The binder covers a helical surface on a response regulatory domain-containing protein from the Parcubacteria group. This surface mixes acidic side chains with nonpolar ones and a couple of lysines.

Target sequence: MAYQILLCEDEEFVARSYKRKLELEGFIVHHAHNGQEAIDMIFGSEKFDLVLMDLMMPLKTGFEVLTEVVDSDNESVKKVPIIVASNLGQIADIEEAKKLGAVDFVVKSNISLKELVLKIRQYLPQ

The binder is a nanobody of 113 residues, with this starting sequence: DVQLQASGGGSVQAGGSLRLSCVASQNLDTFRYMGWYRQVPGSQRERVALIGFTFTIYAGSVEGRFTISRDNAKNSIYLQMNNLKPEDSAVYYCRARLDEPYWGQGTQVTVSS

Here is the predicted structure of the unmutated complex.
């Protein structure tokens, strides 16, 4: 069974690039275009094996999404690993995302798509 | 156990201002985040504003009018409420999030037209 990835990314070209690379690696990729869609999909009927999420999104930020997950009573939602992928690379942002429950943080300008796939596989059963 | 003491509520006319304060029994750095929530009778508590180390979040209905802030030395967060409207009338609660949520007692805000 192919793993289900939720990609939360508002920039169209970035989203298409990530989605294509992840699909070539055998993932099924679902795309949320903003933080509100991300929340709706995370708490919706579709189950995901991992969430890859930008911090800077319209409507609701990635921090806001993380606070909604932390506040939820739904344990199956809270167990889904969330990797934050953002251009905001300051130590305080990394510590904040992890304090809010993100399992990992990557700075997009510092990581190749190949390296990102390896990071994603780290948090999936292999 | 976490204790939160909220204060600063009161009655004001529309267009007025109030400042709420919440003092925590421990360093703010120990919480994942803190915030203000409000409740009108018959409704669920709604999120008003949250504050972490690098972020603030506001409900759309208060953005531009309310400002959340913190003073780590005083173990306190604040809510500056400007340009108050009658629909802002509610009991306001301070909340701190660790693994479990902790709530302060409410403070009443009443905005008359």
């Amino acid at each position: 069974m192919a793993y289900q990835i939720l990609l939360c990314e508002d920039e169209e070209f970035v989203a298409r690039s990530y989605k294509r690379k992840l699909e070539l690696e055998g993932f099924i990729v679902h795309h949320a275009h903003n933080g509100q869609e991300a929340i709706d999909m995370i708490f919706g009927s579709e189950k995901f094996d991992l969430v890859l999420m930008d911090l800077m999104m319209p409507l609701k930020t990635g921090f806001e999404v993380l606070t909604e997950v932390v506040d939820s009573d739904n344990e199956s939602v809270k167990k889904v690993p969330i990797i934050v992928a953002s251009n905001l690379g300051q130590i305080a942002d990394i510590e904040e995302a992890k304090k809010l429950g993100a399992v990992d943080f990557v700075v997009k300008s510092n990581i190749s798509l190949k390296e990102l796939v390896l990071k994603i596989r780290q948090y999936l059963p292999q | 156990d976490v204790q939160l003491q909220a204060s600063g509520g009161g009655s004001v006319q529309a267009g007025g201002s109030l400042r709420l304060s919440c003092v925590a029994s421990q360093n703010l750095d120990t919480f994942r985040y803190m915030g203000w929530y409000r409740q009108v009778p018959g409704s669920q508590r709604e999120r008003v504003a949250l504050i972490g180390f690098t972020f603030t979040i506001y409900a759309g209905s208060v953005e531009g009018r309310f400002t959340i802030s913190r003073d780590n030395a005083k173990n306190s967060i604040y809510l500056q409420m400007n340009n108050l409207k009658p629909e802002d009338s509610a009991v306001y609660y301070c909340r701190a999030r660790l693994d479990e949520p902790y709530w302060g007692q409410g403070t009443q805000v009443t905005v008359s037209s």

Numbering runs sequentially along each chain and follows no antibody scheme. All structures and changes in binding described here are computed, and none is measured.

At the start, the nanobody's CDR1 reaches target residues T67, D71, K99 and L100, while CDR2 extends from target F63 and E64 across to A92, D93 and E96. Binder arginines R47, in the framework, and R95 and R97, in CDR3, all form salt bridges with target D71.

The first mutant is R32W, in CDR1, where the arginine only grazes target V70, E96, K99 and L100. It is predicted to be helpful. The tryptophan packs against V70 and K99, and binder Y33 and F53 gain packing on target V70 and E96, although binder D29 and F31 lose their backbone hydrogen bonds to K99. Added nonpolar contact and the removal of a positive charge near K99 may both contribute. R32W becomes the best design so far.

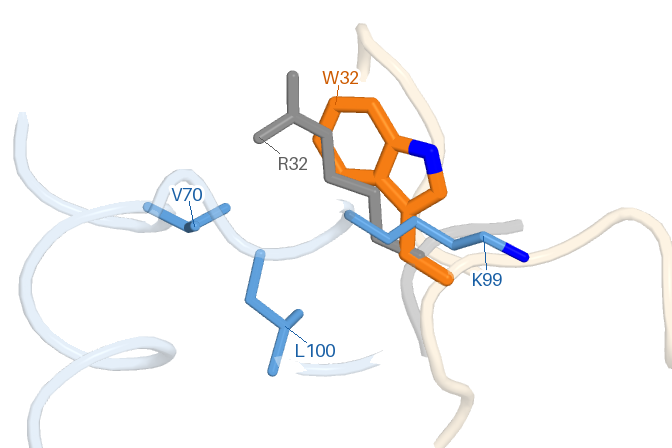
R32W beside target V70, K99 and L100, with the old side chain gray, the new one orange and target residues blue. Each close-up shows one of several predicted models, with close polar atoms joined by dashes; the text goes by what most predictions agree on, which may be fewer bonds.

Y33A shortens the neighboring CDR1 tyrosine, which lies against target T67, V70 and L100 and hydrogen-bonds to D71. The mutation is predicted to be very harmful, and no reliable binding pose emerges. Alanine is probably too small to cover the patch beneath the ring.

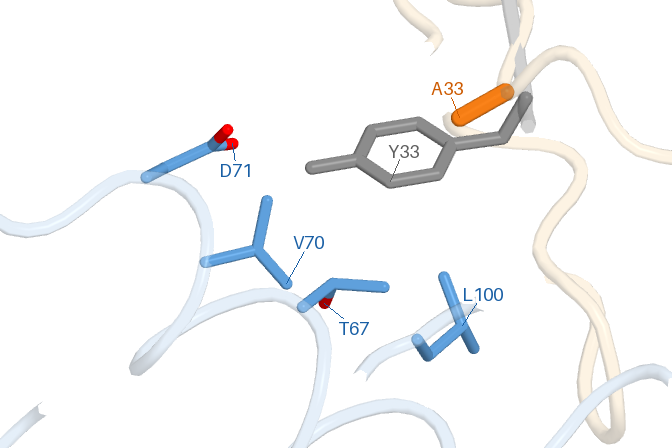
Y33A overlaid on the earlier design's pose, with target T67, V70, D71 and L100.

G52H+R97F changes a CDR2 glycine that brushes target E96 and the CDR3 arginine that rests on target V70 and pairs with D71, close to the like-charged K78. Together they are predicted to be strongly harmful, leaving the complex without a dependable model. A lost salt bridge or crowding at position 52 could be responsible.

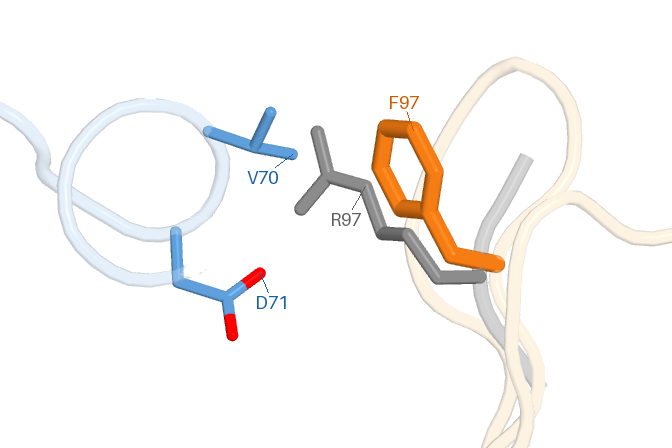
R97F placed on the earlier design's pose, near target V70 and D71.

In D29G+F55R, the CDR1 aspartate has only a glancing contact with target K99, whereas the CDR2 phenylalanine sits among target F63, T67, E96 and L100. The pair is predicted to be very harmful, with no convincing pose. A charge in that largely nonpolar pocket is the likelier problem, though D29G is not tested separately.

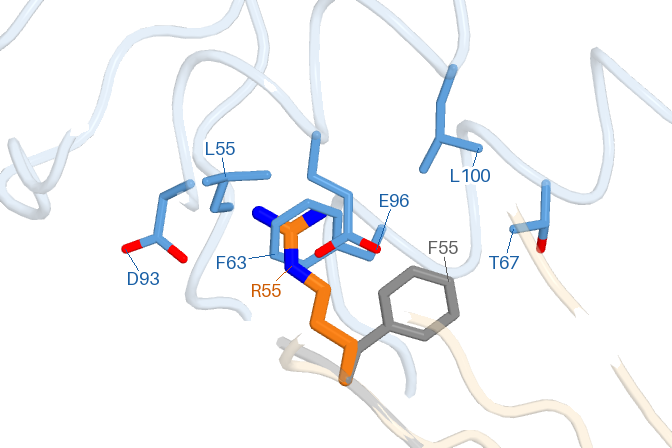
F55R overlaid on the earlier design's pose, among target L55, F63, T67, D93, E96 and L100.

Y33N+F55G replaces both binder rings that press on target T67 and L100. The prediction is again one of great harm, and the nanobody cannot be placed reliably. Asparagine and glycine would presumably leave much of this surface uncovered.

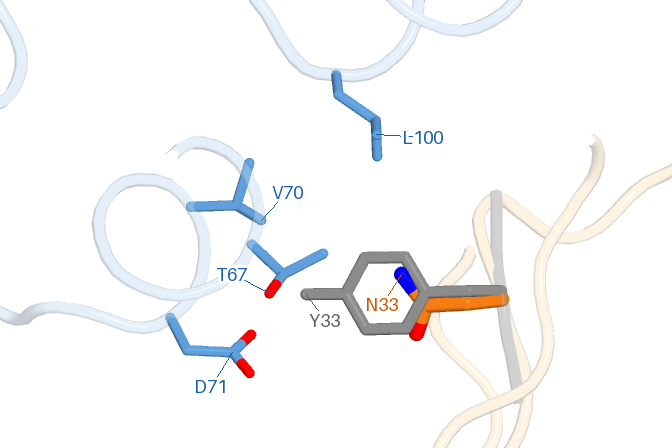
Y33N on the earlier design's pose, with target T67, V70, D71 and L100.

Y33E+G52Y swaps the tyrosine next to target D71 for an acid and puts a ring on the glycine near target E96. This mutant is predicted to be severely harmful and yields no trustworthy pose. Glutamate may be repelled by D71, and tyrosine may not fit at position 52.

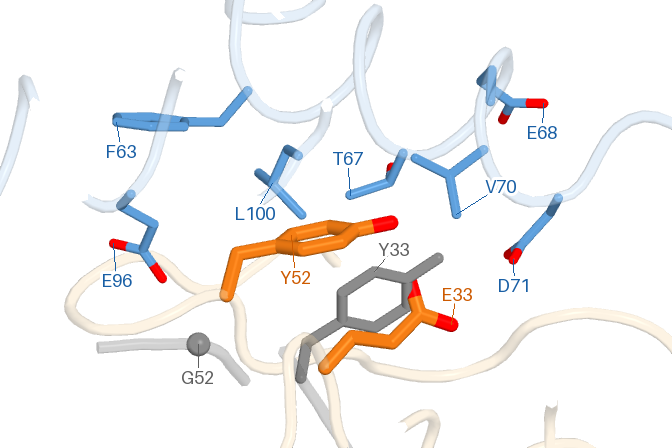
Y33E+G52Y superimposed on the earlier design's pose, with target F63, T67, E68, V70, D71, E96 and L100.

F55Y+R97L adds a hydroxyl to the ring against target F63 and L100 and replaces the arginine paired with target D71. The combination is predicted to be highly harmful, and its binding mode is unresolved. Burying a hydroxyl and losing a salt bridge are both plausible costs.

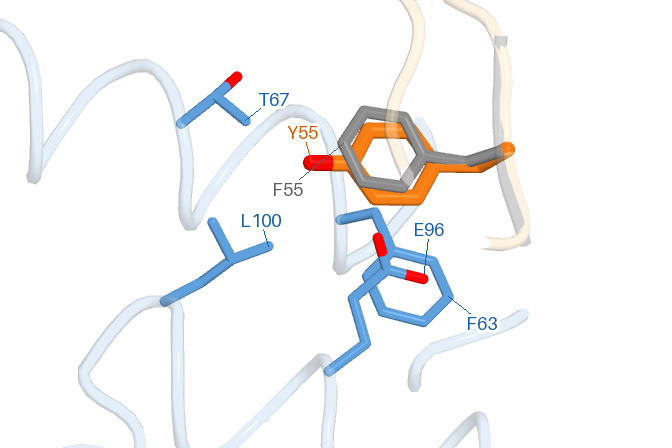
F55Y laid over the earlier design's pose, with target F63, T67, E96 and L100.

F53I+R97S alters that same arginine along with a CDR2 phenylalanine that packs on target E96 and makes a backbone hydrogen bond to it. It is predicted to be harmful. Binder I53 keeps both contacts, and binder D29 and F31 regain their bonds to target K99, but S97 hardly reaches D71. The missing salt bridge looks like the main cost.

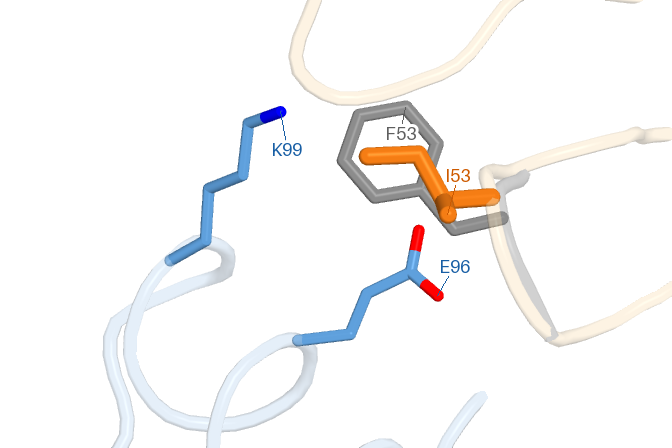
F53I beside target E96 and K99.

I57T acts alone on a CDR2 isoleucine that leans on target E64. It is predicted to be very harmful. Threonine still packs on E64, while binder Y33 loses contact with target V70 and binder R97 moves away from target K78. These modest shifts do not explain so large an effect.

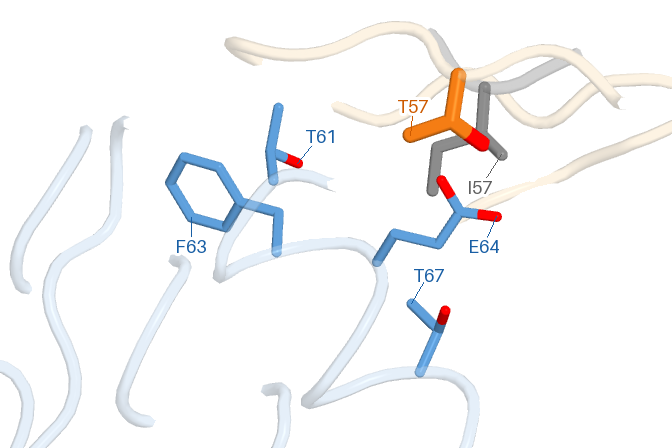
I57T with target T61, F63, E64 and T67.

T54F+I57S changes that isoleucine together with a CDR2 threonine that packs on target A92 and E96 and hydrogen-bonds to D93 and E96. The two are predicted to be strongly harmful, and no credible pose results. Phenylalanine cannot make the threonine's side-chain hydrogen bonds, though a polar residue at position 57 might be damaging enough by itself.

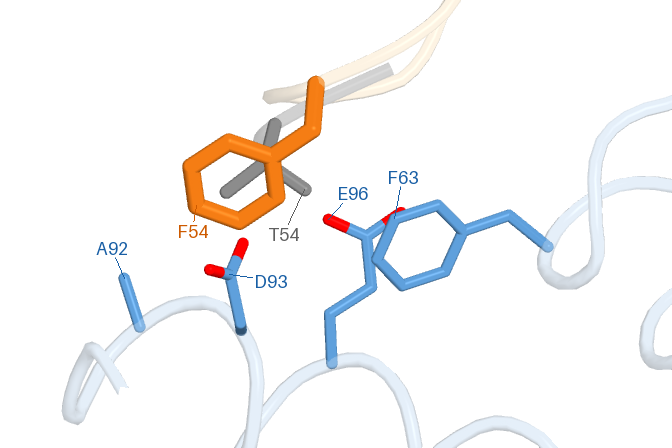
T54F near target F63, A92, D93 and E96.

Y33F+F53I removes the hydroxyl that bonds to target D71 and substitutes the ring resting on target E96. This pair is predicted to be helpful. Binder F33 still covers target T67, V70 and L100, I53 keeps the backbone bond to E96 without the packing, and binder D29 recovers its bond to target K99. The ring at position 33 apparently matters more than its hydroxyl, but neither mutation can be credited alone. Both join R32W in the best design so far.

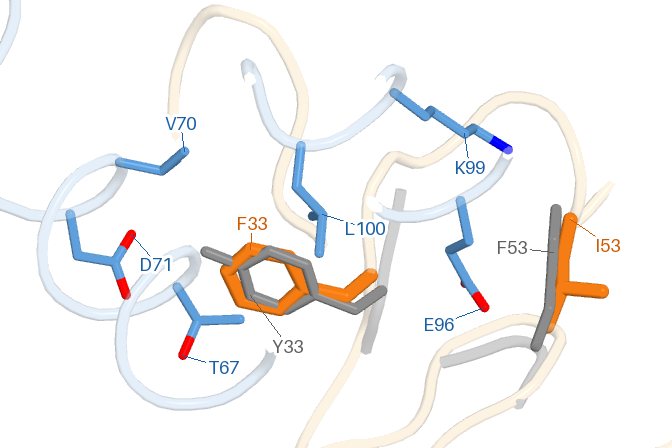
Y33F+F53I with target T67, V70, D71, E96, K99 and L100.

R97L now appears by itself, replacing an arginine that pairs with target D71 and hydrogen-bonds to the backbone of target V70. It is predicted to be very harmful. The leucine packs against D71, as does binder F33, so nonpolar groups now border a carboxylate that has lost one of its partners. This suggests that the salt bridge outweighs any repulsion from target K78, consistent with the phenylalanine and serine mutants.

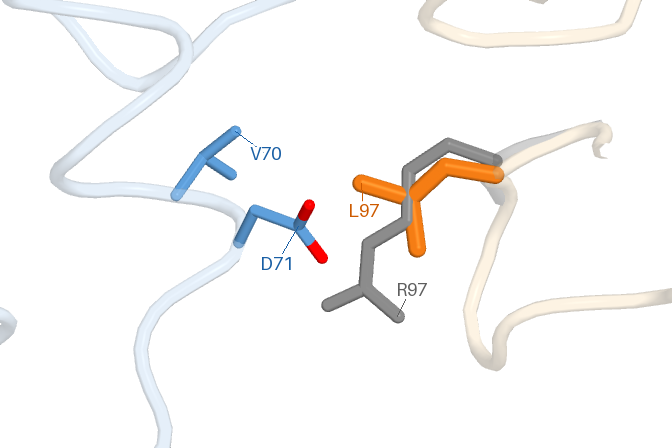
R97L beside target V70 and D71.

D29I+L50K changes the aspartate with a backbone bond to target K99 and a CDR2 leucine packed on target T67. The mutant is predicted to be highly harmful. Binder I29 keeps the backbone bond, and K50 gains a hydrogen bond to T67 and a salt bridge to target E68. However, binder R47 loses its bonds to T67 and D71 and ends up near target K60. The lysine may displace R47, giving up more than it gains, although D29I could also contribute.

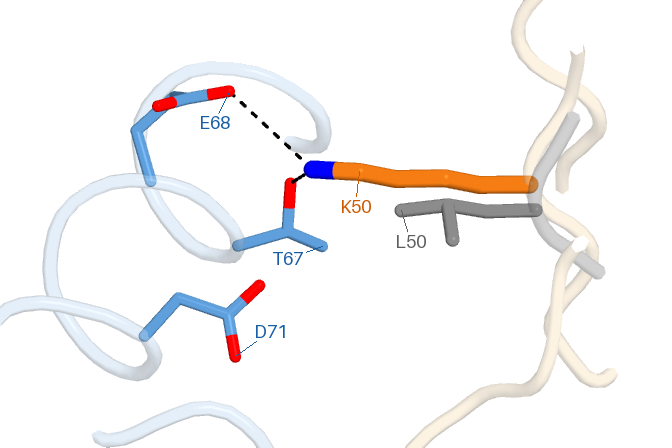
L50K with target T67, E68 and D71.

F31W+F55I enlarges a CDR1 residue whose backbone bonds to target K99 and replaces the ring among target F63, T67, E96 and L100. These mutations are predicted to be very harmful, leaving the pose uncertain. Isoleucine may lack the shape to fill the pocket, but the tryptophan's share is unknown.

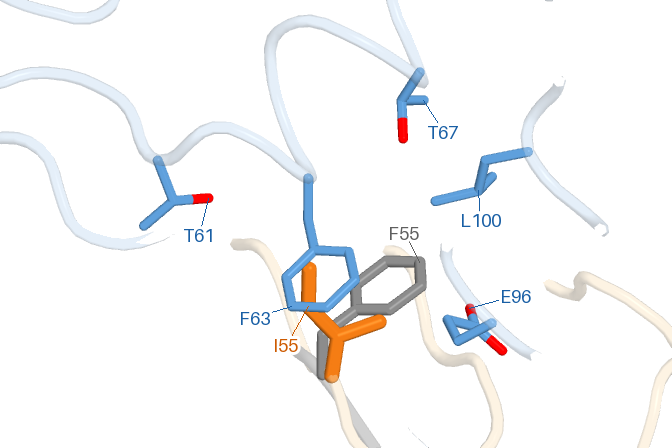
F55I among target T61, F63, T67, E96 and L100.

W32L+L98G trims the tryptophan lying on target V70 and K99, and a CDR3 leucine with no lasting target contact. The result is predicted to be helpful. Binder L32 packs on K99 alone, G98 makes no consistent contact, and binder R97 loses its bond to the V70 backbone. The contacts do not account for the gain, though position 32 evidently does not require a ring. This mutant becomes the best design so far.

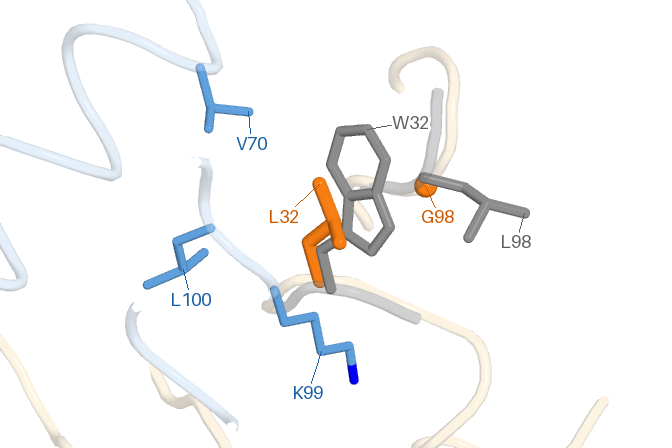
W32L+L98G with target V70, K99 and L100.

F33I exchanges the ring over target T67 and L100 for a branched side chain. It is predicted to be strongly harmful. Isoleucine touches only T67, and binder R47, L50 and F55 all lose contacts with that target residue. The ring probably both reaches L100 and helps seat its neighbors.

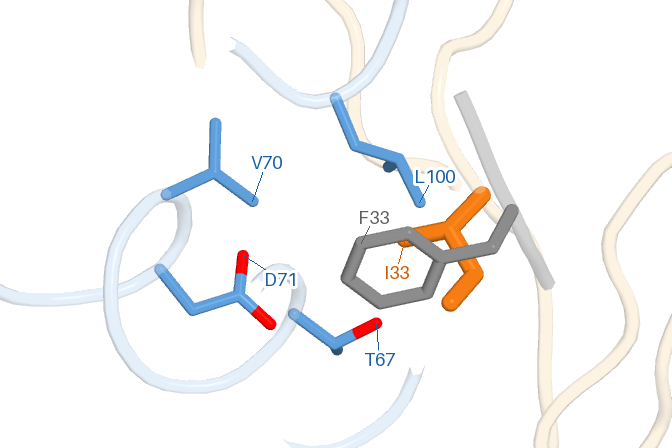
F33I with target T67, V70, D71 and L100.

The best design overall carries R32L+Y33F+F53I+L98G relative to the start. It is predicted to bind far better, and its interface is modelled with confidence.

Final sequence: DVQLQASGGGSVQAGGSLRLSCVASQNLDTFLFMGWYRQVPGSQRERVALIGITFTIYAGSVEGRFTISRDNAKNSIYLQMNNLKPEDSAVYYCRARGDEPYWGQGTQVTVSS

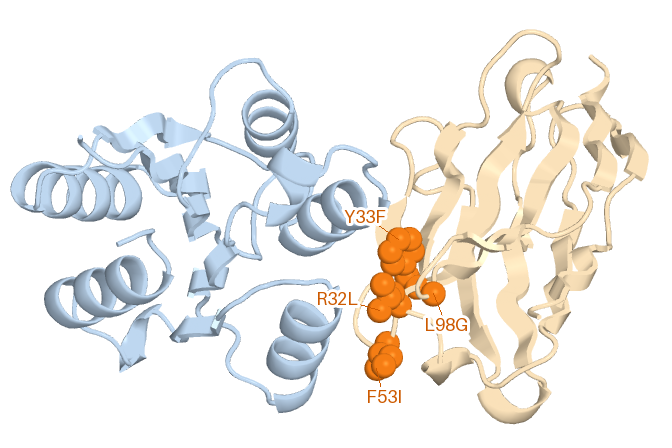
The final complex, with the target pale blue, the binder pale orange and side chains that differ from the start as orange spheres.

For this target, the predictions favor aromatic rings at binder positions 33 and 55, covering target T67 and L100, with the latter also reaching F63. Phenylalanine serves at both, although every replacement at 55 comes with a second mutation. They also favor arginine at 97, alongside R47 and R95, around target D71, and isoleucine over threonine at 57, against target E64. Binder T54, bonded to target D93 and E96, and L50, on target T67, appear worth keeping on weaker evidence from paired mutations. There is more latitude at 32, where a nonpolar side chain against target K99 suits, and at 53, where either residue tried keeps the backbone bond to E96. The predictions argue against small, polar or branched replacements for the two rings, an uncharged residue at 97 and, more tentatively, bulk at 52 or a lysine beside R47.